Side-chain changes in a minibinder against a Mut7-C RNAse domain protein

Target, a Mut7-C RNAse domain-containing protein from Desulfosarcina: MRFAVDASLGKLGRLLRSAGFDTLCQHECRQGRFWDRIEPERVILTRTQAIQRRFSGRSLVFIKNNDPLRQLQQVVTEQGILKEDIHPFSRCIVCNAAIVKVDKRSVWGRVPAYVWHHYPAFNECRCCHRIFWAGSHHDRVCRKFETIFQNEERQSHA

Starting binder, 64 residues: MTREERLRRQMEEALERHYEKYKQPPDFKAIRQEDPDTYVVTFDGFDKDDDFYYEEHRLPATPQ

The binder began with its helix against target P112, A113 and Y114, and its first strand alongside target R130 to W133. Its other strands reached target I93, V94 and the helices bearing R14 and K144. All structures and outcomes here were computed, not measured, so any gain or loss in binding is a prediction. Each candidate was built from and compared with the best design so far, the parent sequence.

The first candidate was Y39E/D50E. Binder Y39 had rested on target R110, V111 and P112 and hydrogen-bonded to the G109 backbone, while D50 formed a salt bridge with target K144. The calculation disfavored the pair. E39 made no lasting contact, and E50 touched target L69 without the bridge, so either loss could have mattered.

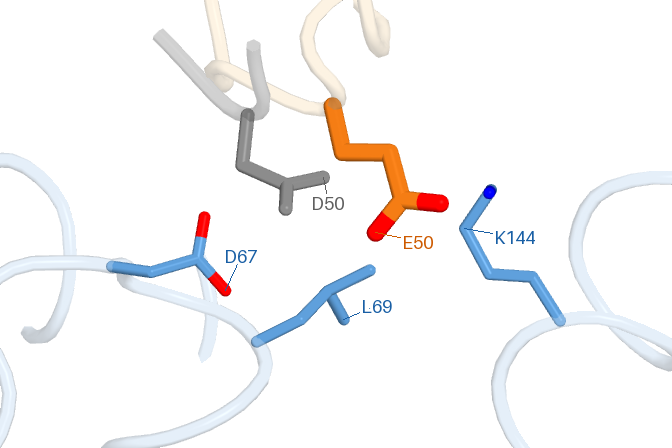
D50E with target D67, L69 and K144, showing the old side chain in gray, the new in orange and the target in blue. Dashes in these pictures mark polar contacts in a single prediction; only those that persist from model to model count as bonds in the text.

Next came R8H/Q24I/D44Y/Y54F. Binder R8 had touched target Y114, Q24 hydrogen-bonded to target R140, D44 paired with target R130, and Y54 met target V94. This set was favored and became the parent sequence. In a shifted pose, H8 stayed on Y114 and I24 only grazed R140. Y44 lay against target I93 and F132, and F54 against target R14, I93 and V94. Covering that largely nonpolar patch with rings plausibly outweighed the lost polar contacts, though no change was isolated.

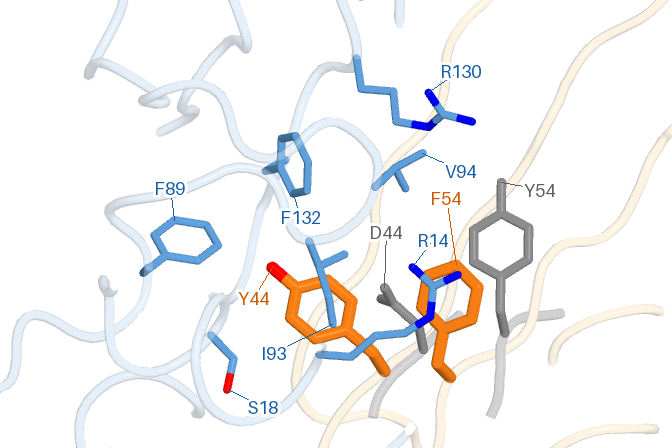
D44Y and Y54F with target R14, I93, V94, R130 and F132.

In E4Q/F46L, the original E4 had touched target P112 and hydrogen-bonded to the A113 backbone, and F46 sat among target L15, L69, K144 and F145. The calculation was about indifferent, and the parent sequence stayed. Q4 kept the hydrogen bond, which needs no charge. L46 retained only K144 from that group but added a backbone hydrogen bond to target R140, perhaps compensating.

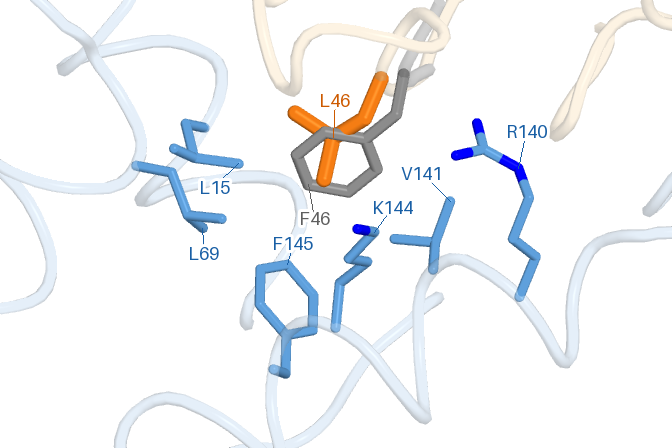
F46L with target L15, L69, R140, K144 and F145.

M11F/K29A altered two binder residues that touched target W133, K29 also pairing with it backbone to backbone. The calculation favored this candidate, and both changes were carried forward. F11 reached target P112, Y114 and V115 as well as W133, while A29 preserved the backbone pairing. A broad ring probably suited this aromatic, hydrophobic surface, although removing the lysine may also have helped.

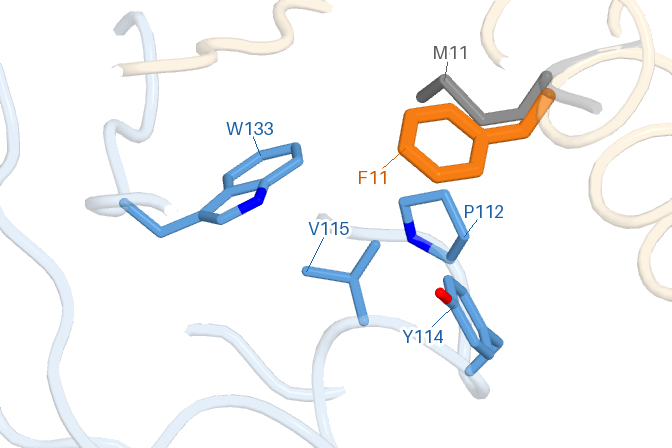
M11F with target P112, Y114, V115 and W133.

F28Y/A29E/A30V/F54L followed. Binder F28 had nestled among target F89, A134, H138 and V141, A29 met target W133, A30 met target R130 and F132, and F54 covered target R14, I93 and V94. The result was strongly disfavored. Y28 lost H138 and L54 kept only I93, whereas V30 held its contacts and E29 added a hydrogen bond to W133. A hydroxyl in a mostly nonpolar pocket and reduced coverage at 54 were both plausible costs.

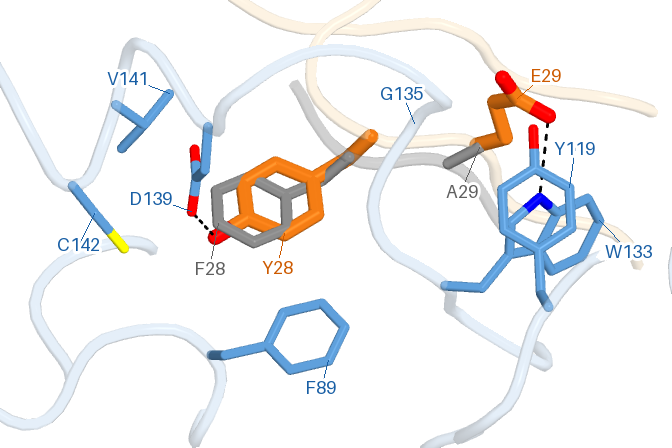
F28Y and A29E with target F89, W133, G135 and V141.

F28A/I31V shortened the pocket residue F28 along with binder I31, which had contacted target V111, P112 and W133. The calculation disfavored it. A28 reached only target F89, and V31 lost P112 while keeping its backbone pairing with target I131. Smaller side chains presumably left hydrophobic space unfilled.

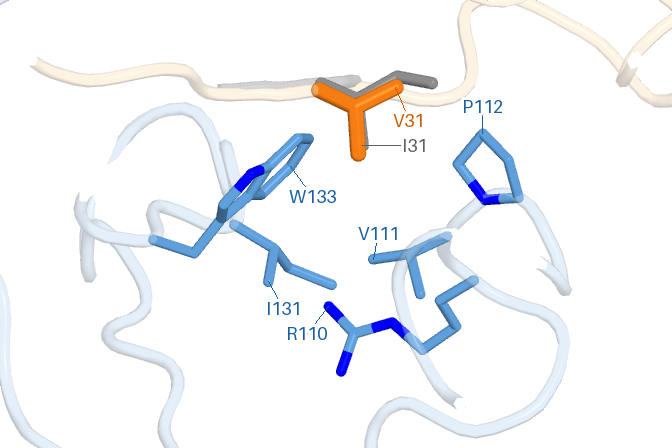
I31V with target V111, P112, I131 and W133.

For L7F/A29I/A30Y/F52L, the starting points were binder L7 on target P112, A29 and A30 along the target strand, and F52 against target R14, L15, S18 and I93. This was disfavored by a wide margin. F7 kept P112 and Y30 gained I93, but I29 lost the backbone pairing with target W133, and L52 exchanged its whole patch for target K11. The disturbed strand and uncovered patch seemed the likeliest causes.

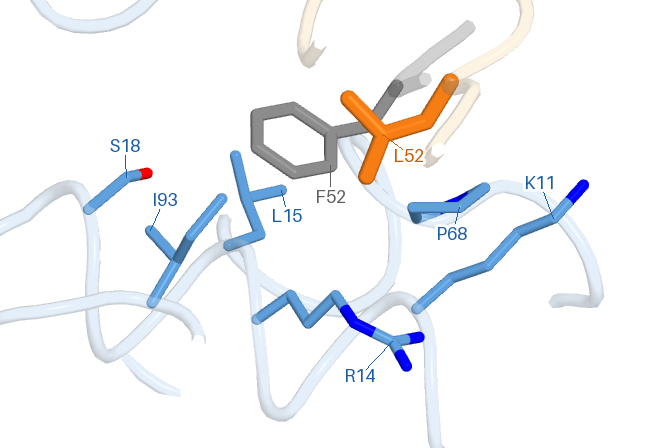
F52L with target K11, R14, L15, S18 and I93.

Then came A30V/Y39F. Binder A30 lay by target R130 and F132, and Y39 by now had no consistent target contact. Favored by the calculation, this became the parent sequence. V30 kept the same neighbors, and F39 settled on target R110, V111 and P112. Valine suits strands, and removing the hydroxyl may have let the ring sit closer. The gain also suggested that A30V was not itself the problem in its earlier combination.

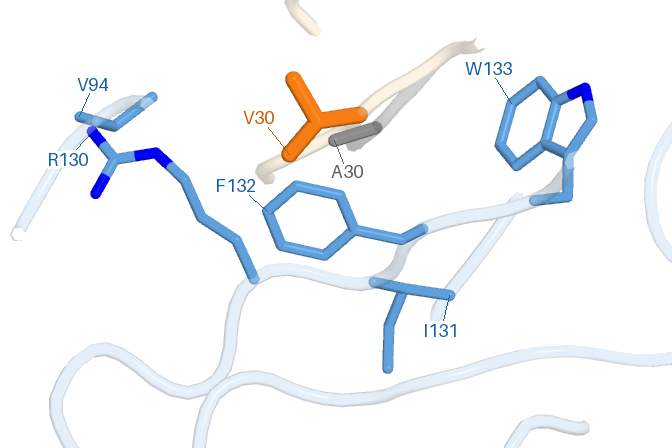
A30V with target R130, I131, F132 and W133.

L7G/D27E/Y44E/D47Y replaced binder L7 on target P112, D27 with its salt bridge to target R140 and backbone bond to G135, Y44 on target I93 and F132, and D47 at the fringe of R140. The calculation strongly disfavored it and could not place the binder reliably. There were no trustworthy contacts to explain this, but glycine tends to destabilize helices and glutamate is a poor cover for hydrophobic residues.

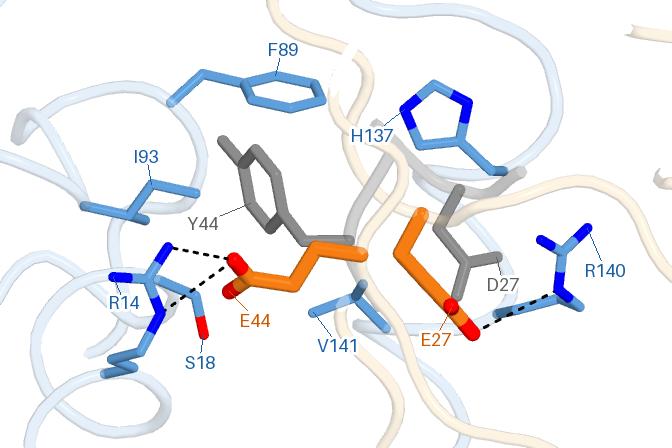
D27E and Y44E with target F89, I93, R140 and V141.

In L7V/V30R/Y44E/F52M, the outgoing residues had touched target P112 (L7), R130 and F132 (V30), I93 and F132 (Y44), and the R14 to S18 region (F52). It was heavily disfavored, again with no dependable binding pose. An arginine beside target R130 could have been repelled. Y44E was shared with the previous candidate, making it a suspect without proving the case.

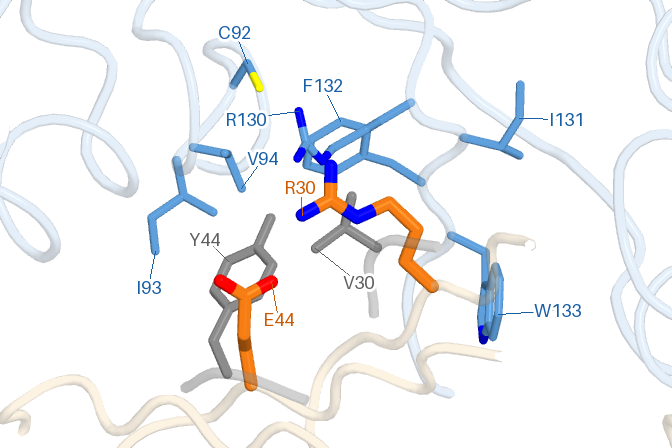
V30R and Y44E laid onto the earlier pose, with target I93, R130 and F132.

E4L/D50I removed two binder acids: E4, hydrogen-bonded to the target A113 backbone, and D50, which touched target L69 and bridged to K144. The calculation came out strongly against it. The pose moved, L4 only brushed A113, and I50 had no stable partner. Binder D27 also traded its salt bridge from target R140 to K144. Hydrocarbon side chains could not replace the polar links, which may have helped position the binder.

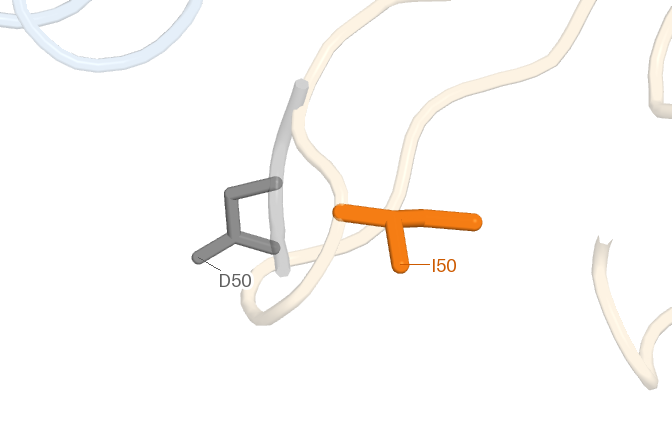
D50I with the old binder laid onto the new pose, and no target residue near enough to draw.

H8R/P26L restored the original arginine where binder H8 touched target Y114, and replaced P26, which skimmed target G135. This candidate was sharply disfavored. R8 still met Y114 and L26 contacted G135, so the local contacts explained little. Elsewhere the binder helix lost contacts with target P112, A113 and Y119, possibly because the arginine or a looser, proline-free loop altered its seating.

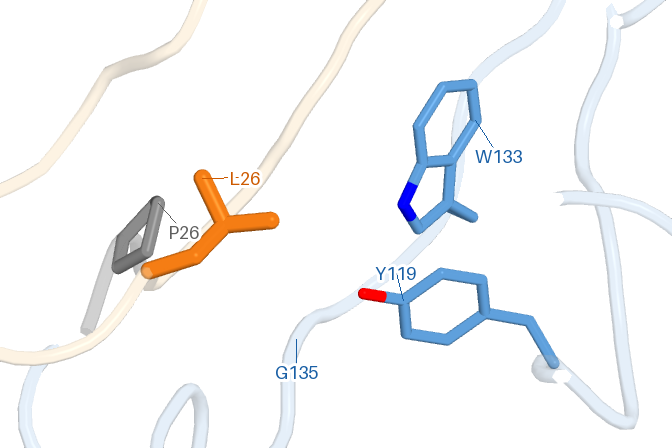
P26L with target Y119, W133 and G135.

E4K/D47L changed the binder's hydrogen-bond partner for target A113 and the aspartate just within reach of target R140. The calculation disfavored it strongly. K4 lost the bond, and L47 made only glancing contact with target R140 and K144. Both changes made the binder more positive, probably a drawback against a site rich in arginine and lysine.

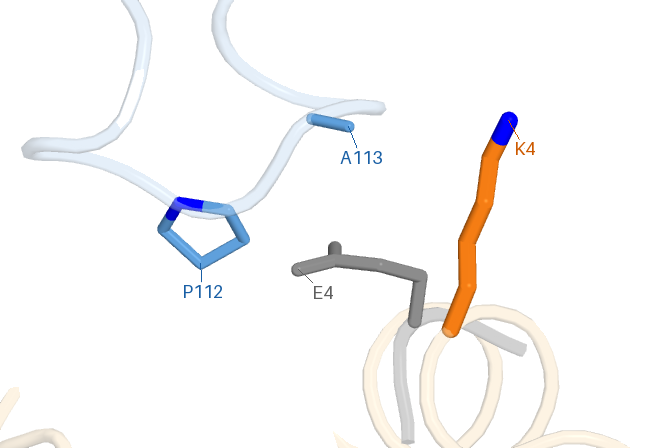
E4K with target P112 and A113.

F46Y/D47E/D50T/F54Q came next. Binder F46 had lain among target L15, L69, V141, K144 and F145, D47 near target R140, D50 paired with K144, and F54 over target R14, I93 and V94. It too was strongly disfavored. Y46 lost V141 and F145, E47 had no steady partner, and T50 lacked the salt bridge. Q54 hydrogen-bonded to R14 but left I93 and V94, suggesting that one polar bond could not repay the combined losses.

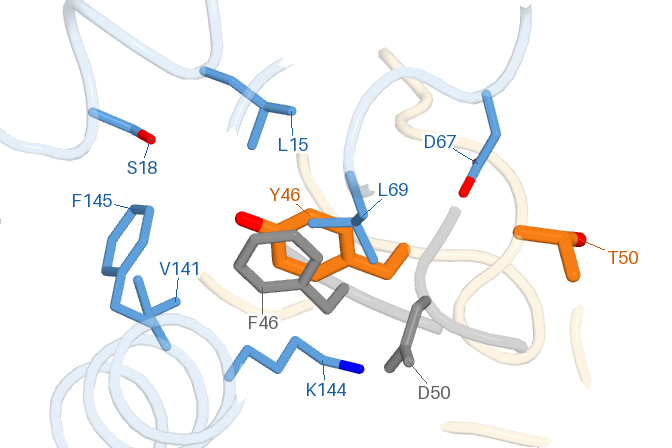
F46Y and D50T with target L15, L69, V141, K144 and F145.

F28E/F39M/D50H/L59Q involved binder F28 in the pocket by target F89, F39 on target R110 to P112, D50 bridging to target K144, and L59 barely reaching P112. The calculation disfavored it heavily, leaving the binder's placement uncertain. Burying a charge at 28 was a plausible cause, though the other changes may have contributed.

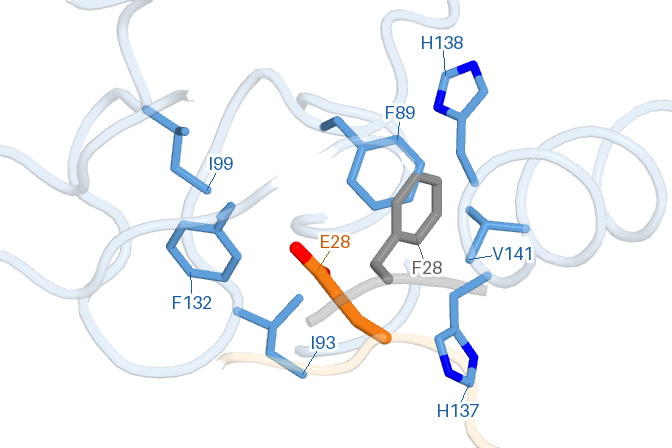
F28E with target F89, H138 and V141.

In H8Q/R17E/F28L/D51N, binder H8 had touched target Y114, R17 had no regular partner, F28 filled its pocket, and D51 paired with target K11. This was disfavored by the calculation. Q8 gained hydrogen bonds to the target A113 and Y114 backbone, and E17 stayed out of contact. However, L28 lost target H138, N51 lost the salt bridge, and binder F11 slipped off target Y114 and Y119, which together probably outweighed the new bonds.

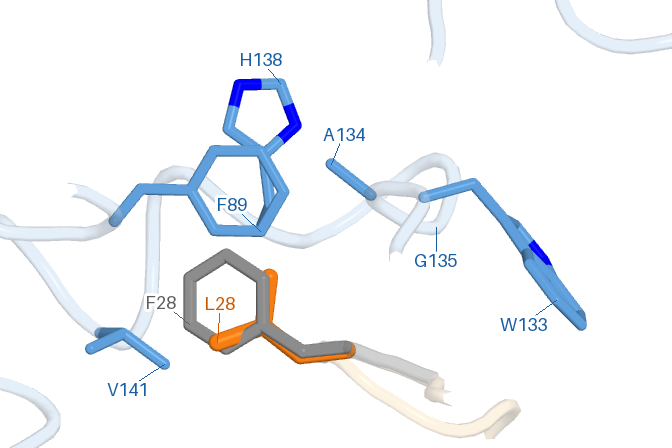
F28L with target F89, A134, H138 and V141.

The best design was therefore the one reached with A30V/Y39F. It carried R8H/M11F/Q24I/K29A/A30V/Y39F/D44Y/Y54F and was favored far above the start, with a confidently predicted interface.

Final sequence: MTREERLHRQFEEALERHYEKYKIPPDFAVIRQEDPDTFVVTFYGFDKDDDFYFEEHRLPATPQ

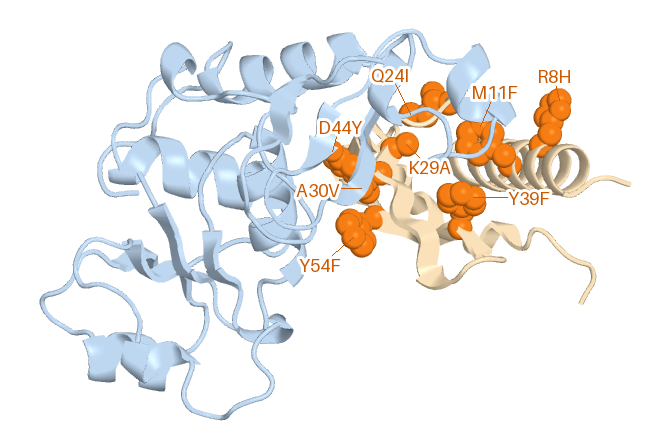
The final complex, with the target pale blue, the binder pale orange and the changed side chains as orange spheres.

Overall, the predictions favored a paired strand surrounded by aromatic side chains, although grouped changes left individual contributions uncertain. Binder A29, V30 and I31 lay along target R130 to W133, with backbone bonds from 29 and 31. Binder F11 covered target Y114 and W133, F28 filled the pocket between target F89 and V141, and F39 met target V111 and P112. Binder Y44, F52 and F54 gathered around target I93. F46 sat by target L15 and L69, though leucine was tolerated there in one pairing.

Around that core, the predictions favored keeping binder D27, D50 and D51 opposite target R140, K144 and K11, and a hydrogen-bonding glutamate or glutamine at position 4. They went against candidates that shrank F28, F52 or F54, put acids at 28, 39 or 44, removed the aspartate at 50, or added positive charge facing this already basic site.